# Side-chain swaps in a minibinder for a Streptomyces DUF7848 protein

The target is a DUF7848 domain-containing protein from an unclassified Streptomyces.

Target sequence: MTDEQHIEPGTTTSRRAAIHHSGLHLLPATVYPSPPVPVPDCATCDELAEMRRTARTEADRSREADANVLLRRHQRQEHTEDGEGADKPRRRTFRYLPYSIVQDGSAEPEYEARCVSGDEHDCGAVSGRHPDPAKVEEWQRLHTQETRHTRYRRCFADYSVLEPQA

Starting binder: QPPPNTILIPTSDDGDEEITIDLDEVAQITIYPFESGGKRFTLLNFRLVKPDGRTIINLLFKSDDDVEELLDFDLSGYSVELQ

Predicted structure:
Amino acid sequence: MTDEQHIEPGTTTSRRAAIHHSGLHLLPATVYPSPPVPVPDCATCDELAEMRRTARTEADRSREADANVLLRRHQRQEHTEDGEGADKPRRRTFRYLPYSIVQDGSAEPEYEARCVSGDEHDCGAVSGRHPDPAKVEEWQRLHTQETRHTRYRRCFADYSVLEPQA
Amino acid sequence: QPPPNTILIPTSDDGDEEITIDLDEVAQITIYPFESGGKRFTLLNFRLVKPDGRTIINLLFKSDDDVEELLDFDLSGYSVELQ
Repeated sequence: MTDEQHIEPGTTTSRRAAIHHSGLHLLPATVYPSPPVPVPDCATCDELAEMRRTARTEADRSREADANVLLRRHQRQEHTEDGEGADKPRRRTFRYLPYSIVQDGSAEPEYEARCVSGDEHDCGAVSGRHPDPAKVEEWQRLHTQETRHTRYRRCFADYSVLEPQA
Repeated sequence: QPPPNTILIPTSDDGDEEITIDLDEVAQITIYPFESGGKRFTLLNFRLVKPDGRTIINLLFKSDDDVEELLDFDLSGYSVELQ
């Protein structure tokens, strides 16, 4: 009897499969505007297209996307036909508040150190969480004085809030 | 007049204040759906490239309908990569 587990989940090559945009908001995703087409016989377009190609070769999607913006801006400034810039904008009006992420100044940060000294097992002693890093450092000095342990893993945590953008 | 390909986003209930996003300056849009307190949210992160550097605009949506309305603009000029 032949085993019919045709195990080829990794054999598909569709990395950028189109998605129906009505379901786009339900999945984590990154959306990239389509790459602009360079205008022939334009040295600036050629230069920006080369920048884009280099980024693609290095698998640097962020730089590739940046190059597309630069190329698009150049084309709007130098290659846009009369009247196209006078079209009404794409109108999307929403009733929501845009937010930025900022550190919460009303909440104290958290500092902690854990002793990781030891040959086969970590010591495991912890300073506890303190808003003042000097308290953690004082604990480390005392712990070293008592144990001669010298290796610590330190953690820092803060709080953030979303604030409406101006 | 705003440039073509622009989204206008009011920042107040009466519409007196607004943010504009020039889609030609958008390098990418990242979509983060999540749940908090039993409610569904979606964070849209717009990464813009402006002449003086990069700008990030984060929009938090509390309704799937509002996200669908925003993303109902013409996506024929976009590609989507699932995470």

All structures and binding changes here were computed by modelling the interface, and none was measured.

## Step 1: L8I + E81Q

L8I + E81Q left predicted binding unchanged, so the starting design remained the parent, the best so far. In the binder's first strand, I8 gained backbone hydrogen bonds to target R92 and F94. In the last strand, neutral Q81 lost the salt bridge to target R61 and the packing on Y32. Gains and losses may have cancelled.

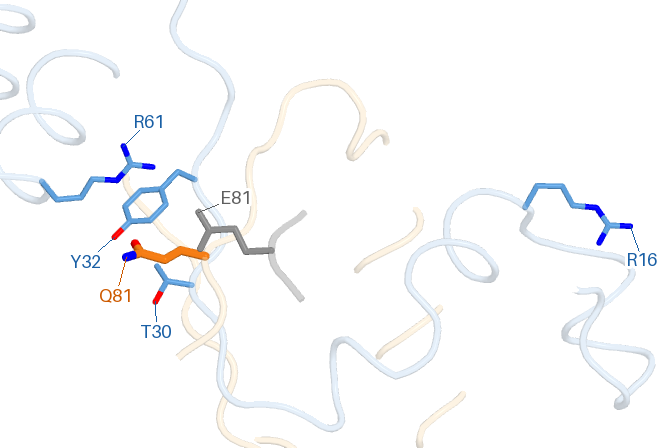
E81Q near target R16, T30, Y32 and R61, with the old side chain gray, the new one orange and target residues blue. In every panel, a dashed line is a polar contact in that particular model; a bond that most other predictions lack is treated as absent in the text.

## Step 2: E25G + R40H

With E25G + R40H, predicted affinity fell, and the pair was dropped. Binder loop residue E25 had only grazed target V69, as did glycine. Strand residue R40 had brushed target H25 and L26, while histidine made no lasting contact. Such faint contacts explain little, though glycine may have loosened the loop.

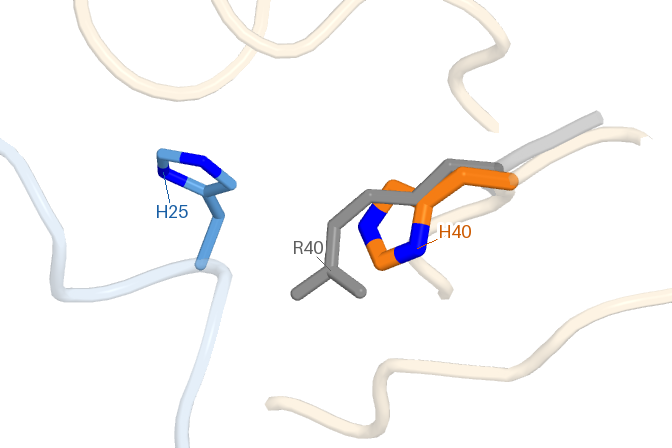
R40H beside target H25, with the old binder overlaid on the new pose.

## Step 3: N5Q + L71K

N5Q + L71K ranked level with the parent and was not kept. Binder position 5 lost its hydrogen bond to target R90, and the charged lysine in the helix gave up leucine's packing on target L24. The pose shifted, and new contacts from binder I7 to target Y99 and I101 perhaps compensated.

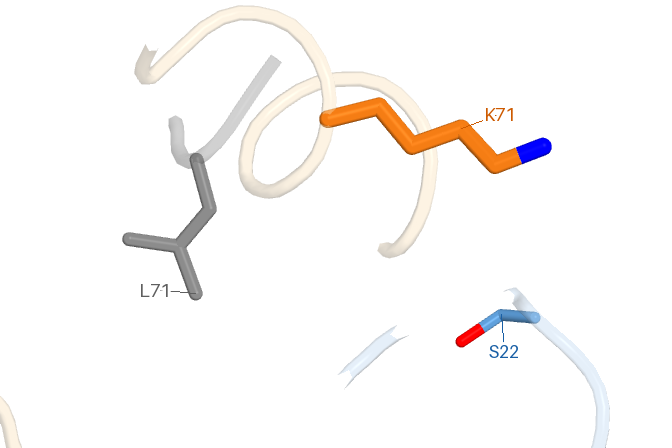
L71K near target S22, with the old binder overlaid on the new pose.

## Step 4: R54K + F61L + E81L

Predicted affinity held steady with R54K + F61L + E81L, so the parent stayed. K54 preserved the positive charge and the salt bridge to target D66. The smaller L61 still packed on target Y96 but no longer on F94. L81 kept the backbone bond to target T30 and packing on Y32. As in step 1, position 81's salt bridge to target R61 seemed dispensable.

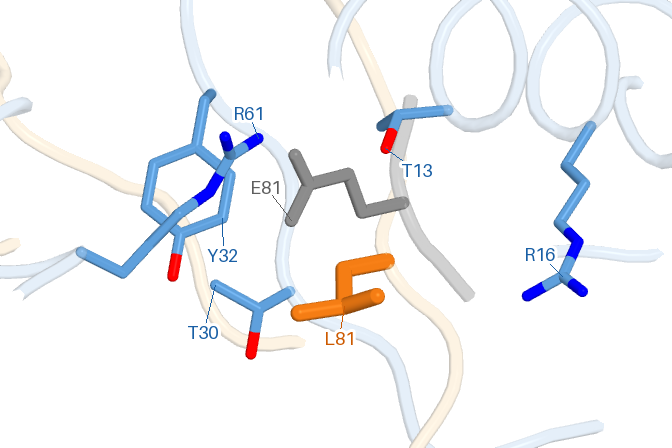
E81L among target T13, R16, T30, Y32 and R61.

## Step 5: L75S + Y78L + V80E

L75S + Y78L + V80E was computed to be neutral and was set aside. S75 lost touch with target H21, L78 retained only P33 of tyrosine's target partners, and E80 gave up valine's packing on target L24 and V31. The pose moved, and the contacts do not explain why these losses were tolerated.

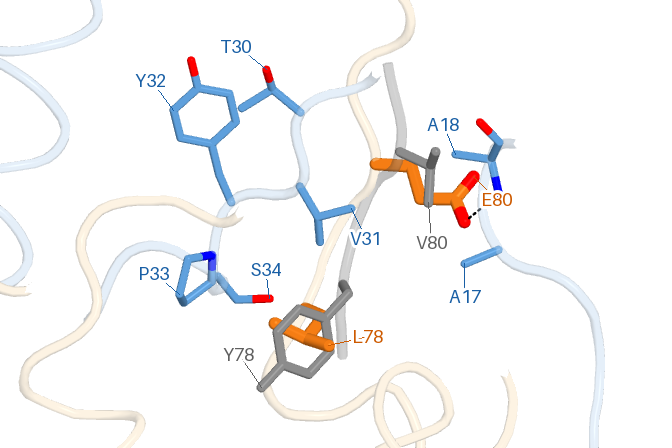
V80E and Y78L near target A17, A18 and T30 through S34.

## Step 6: D64L + E68L + Q83M

D64L + E68L + Q83M ranked worse and was discarded. Both acidic helix residues had packed on target H25, but neither leucine held a contact in the shifted pose. At the binder's C-terminus, methionine stayed on target P28 but lacked the amide that had hydrogen-bonded to T30. Any of these losses could have contributed.

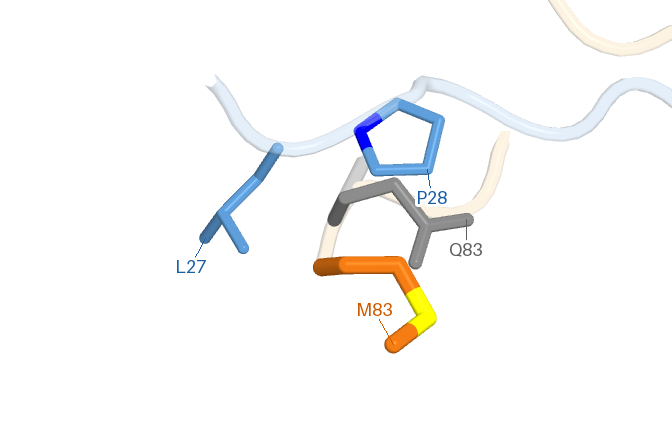
Q83M beside target L27 and P28, with the old binder overlaid on the new pose.

## Step 7: D66S + D72R

No change in binding was predicted for D66S + D72R, and the parent stood. These binder helix positions were peripheral: D66 had skimmed target F94, and D72 target H21 and R92. After a pose shift, S66 had no stable partner and R72 only brushed target Y96, so there was probably little to lose.

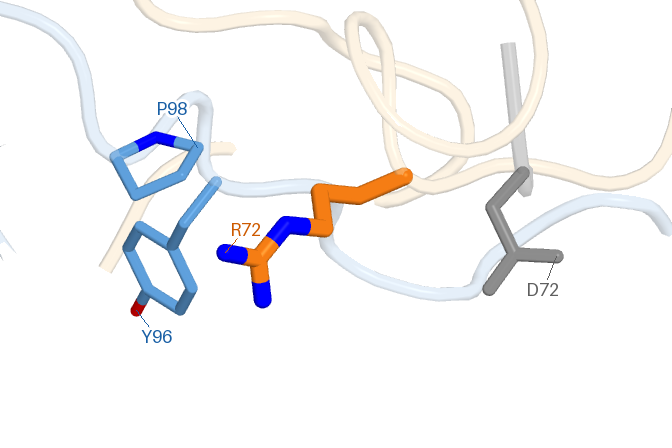
D72R near target Y96 and P98, with the old binder overlaid on the new pose.

## Step 8: I7L + S79E

Predicted affinity rose with I7L + S79E, which became the new parent. Binder I7 had hardly reached the target, whereas L7 packed on target R92. In the last strand, E79 kept the backbone pairing with target Y32 and traded serine's extra hydrogen bond for a salt bridge to target R61. A long acidic side chain plausibly suited that arginine, though neither swap was tried alone.

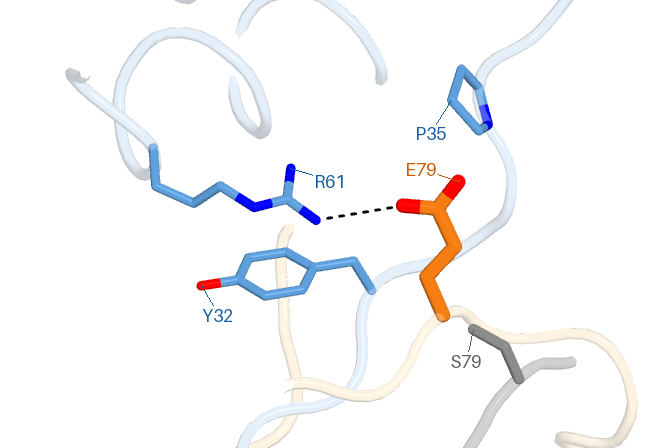
S79E with target Y32, P35 and R61.

## Step 9: N5D + E25K

N5D + E25K was computed to be strongly unfavorable and was rejected. Like asparagine, D5 only skimmed target R90. K25 now lay against target R73, while binder P51 lost its packing there and binder D22 lost its salt bridge to target R76. A positive charge beside these arginines may have disturbed the patch.

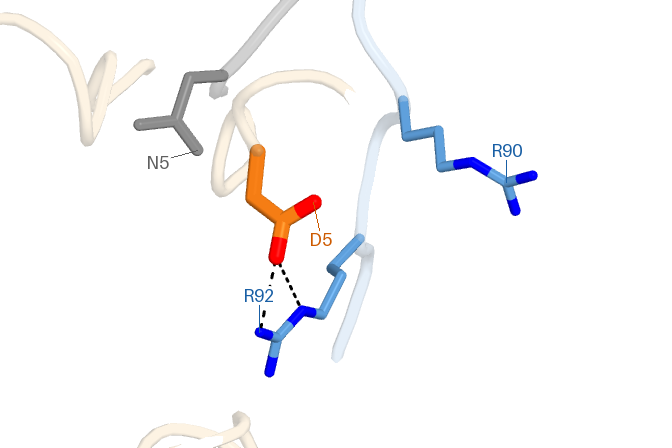
N5D near target R90 and R92.

## Step 10: P33V + N58Y

Predicted binding was sharply reduced by P33V + N58Y, so the parent was retained. Binder P33, in the third strand, had nestled against target H25, L26, L27 and P28. Valine held none of these, and the pose shifted. Position 58 had no stable target contact before or after. Losing the proline's compact fit was the likelier cause, although tyrosine could have affected the fold.

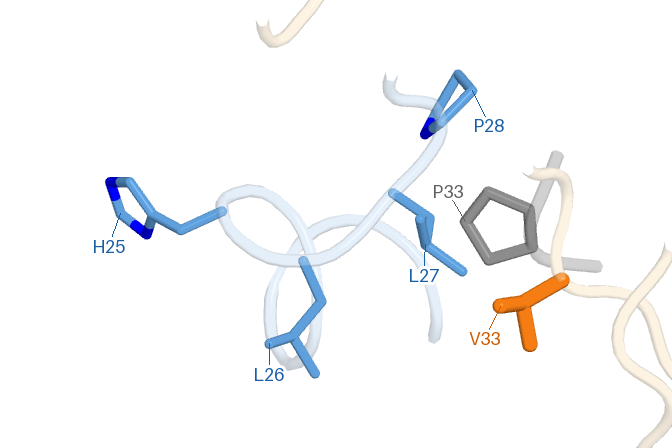
P33V against target H25, L26, L27 and P28.

## Step 11: E25D + A27N

E25D + A27N ranked far below the parent and went no further. D25 gained a salt bridge to target R73, and N27 exchanged alanine's packing on target A65 for a hydrogen bond to D66. However, binder R47 lost its salt bridge to that aspartate and its side-chain bond to target S62. The larger asparagine may have displaced R47. Position 25 was also suspect, since every design that changed it ranked worse.

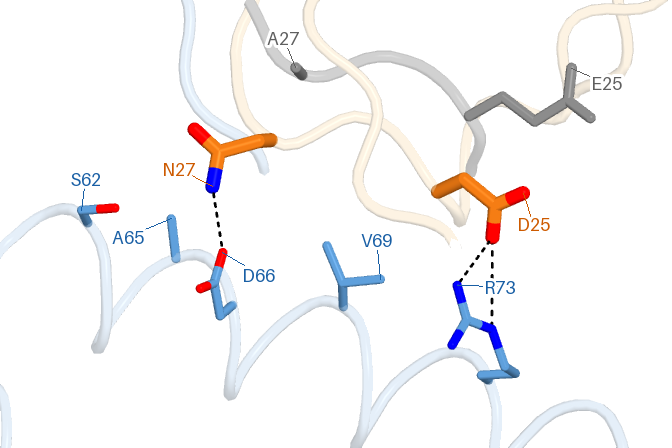
A27N and E25D near target S62, A65, D66, V69 and R73.

## Step 12: E79F + E81W

E79F + E81W was expected to hurt binding and was not adopted. Both aromatics packed on target V31, but the salt bridge to target R61 disappeared, along with both positions' backbone bonds. Binder V80 now paired with target Y32 in place of residue 79, suggesting that the bulky rings had pushed the strand out of register.

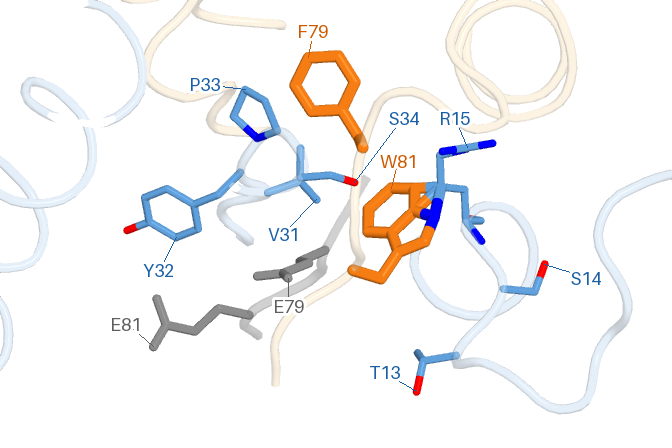
E81W and E79F near target T13 through R15 and V31 through S34, with the old binder overlaid on the new pose.

## Step 13: P10V + D64S + F73E

P10V + D64S + F73E improved predicted binding and was carried forward. Binder position 10 went from packing on target T93 to Y96, and valine generally suits a strand better than proline. S64 loosened the contact with target H25. In the helix, F73 had lacked a stable target partner, whereas E73 formed a salt bridge with target R92. Better strand geometry and charge matching could both have helped.

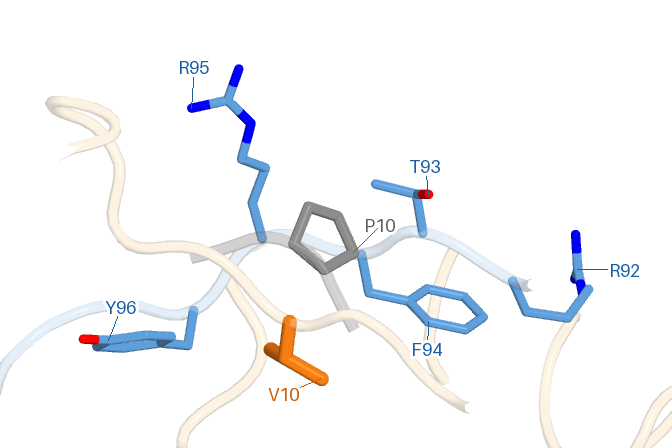
P10V alongside target R92 through Y96.

## Step 14: N5F + L8F

N5F + L8F made no difference to predicted affinity and was left out. Neither phenylalanine found a lasting target contact, and position 5 lost its backbone bond to target R90. In the altered pose, binder G15 and E17 bonded to target R95 and Y96, possibly offsetting the loss.

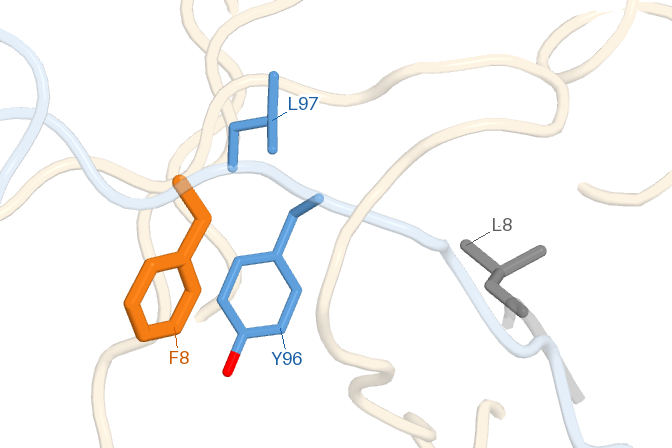
L8F near target Y96 and L97, with the old binder overlaid on the new pose.

## Step 15: R40Q + E69R

R40Q + E69R ranked about the same, leaving the parent in place. Q40 packed on target L26, which arginine had only brushed. R69 replaced a salt bridge to target R92 with a nearby like charge. The new packing, or binder E73 and D74 beside that arginine, may have cushioned the change.

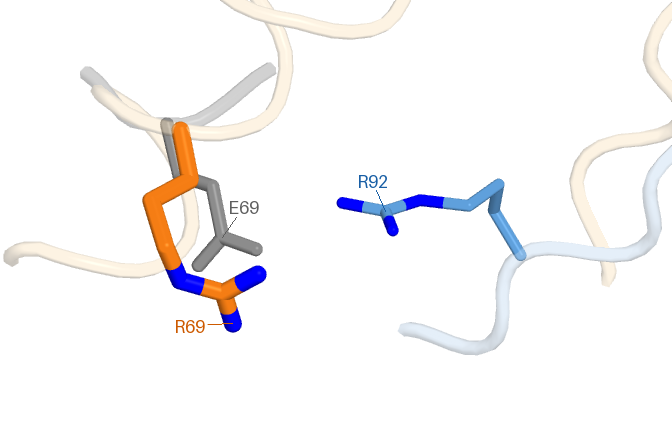
E69R next to target R92.

## What the target wants

The best design carried I7L + S79E and P10V + D64S + F73E, and its predicted binding was far better than the starting design's.

Final binder: QPPPNTLLIVTSDDGDEEITIDLDEVAQITIYPFESGGKRFTLLNFRLVKPDGRTIINLLFKSSDDVEELLDEDLSGYEVELQ

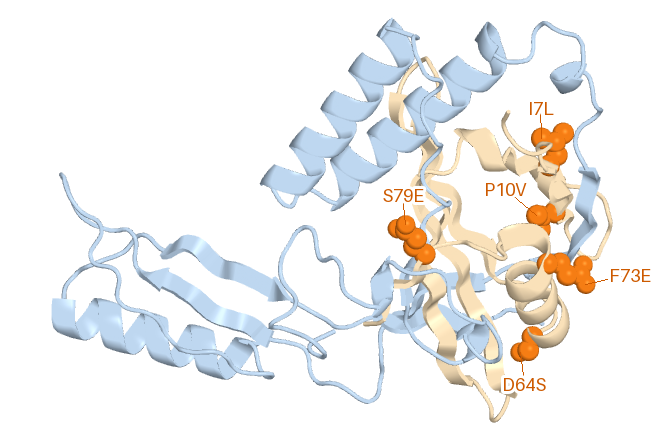
The final complex, with the target pale blue, the binder pale orange and side chains changed from the start as orange spheres.

The predictions favored backbone pairing along two target segments: binder L7, I9 and T11 with target R90 through Y96, and binder I29, I31, E79, E81 and Q83 with target P28 through Y32. Nonpolar side chains suited the neighboring surfaces, with binder V10 on target Y96 and binder P33 on target L26 through P28.

The modelled interface also matched charges. Acids at binder 24, 73 and 79 met target R72/R76, R92 and R61, respectively, while basic residues at binder 47 and 54 met target D66.

Since swaps always came in groups, the cautions are inferences. The predictions favored keeping binder E25, a small residue at 27 and proline at 33, and avoiding paired aromatics at 79 and 81 or paired leucines at 64 and 68.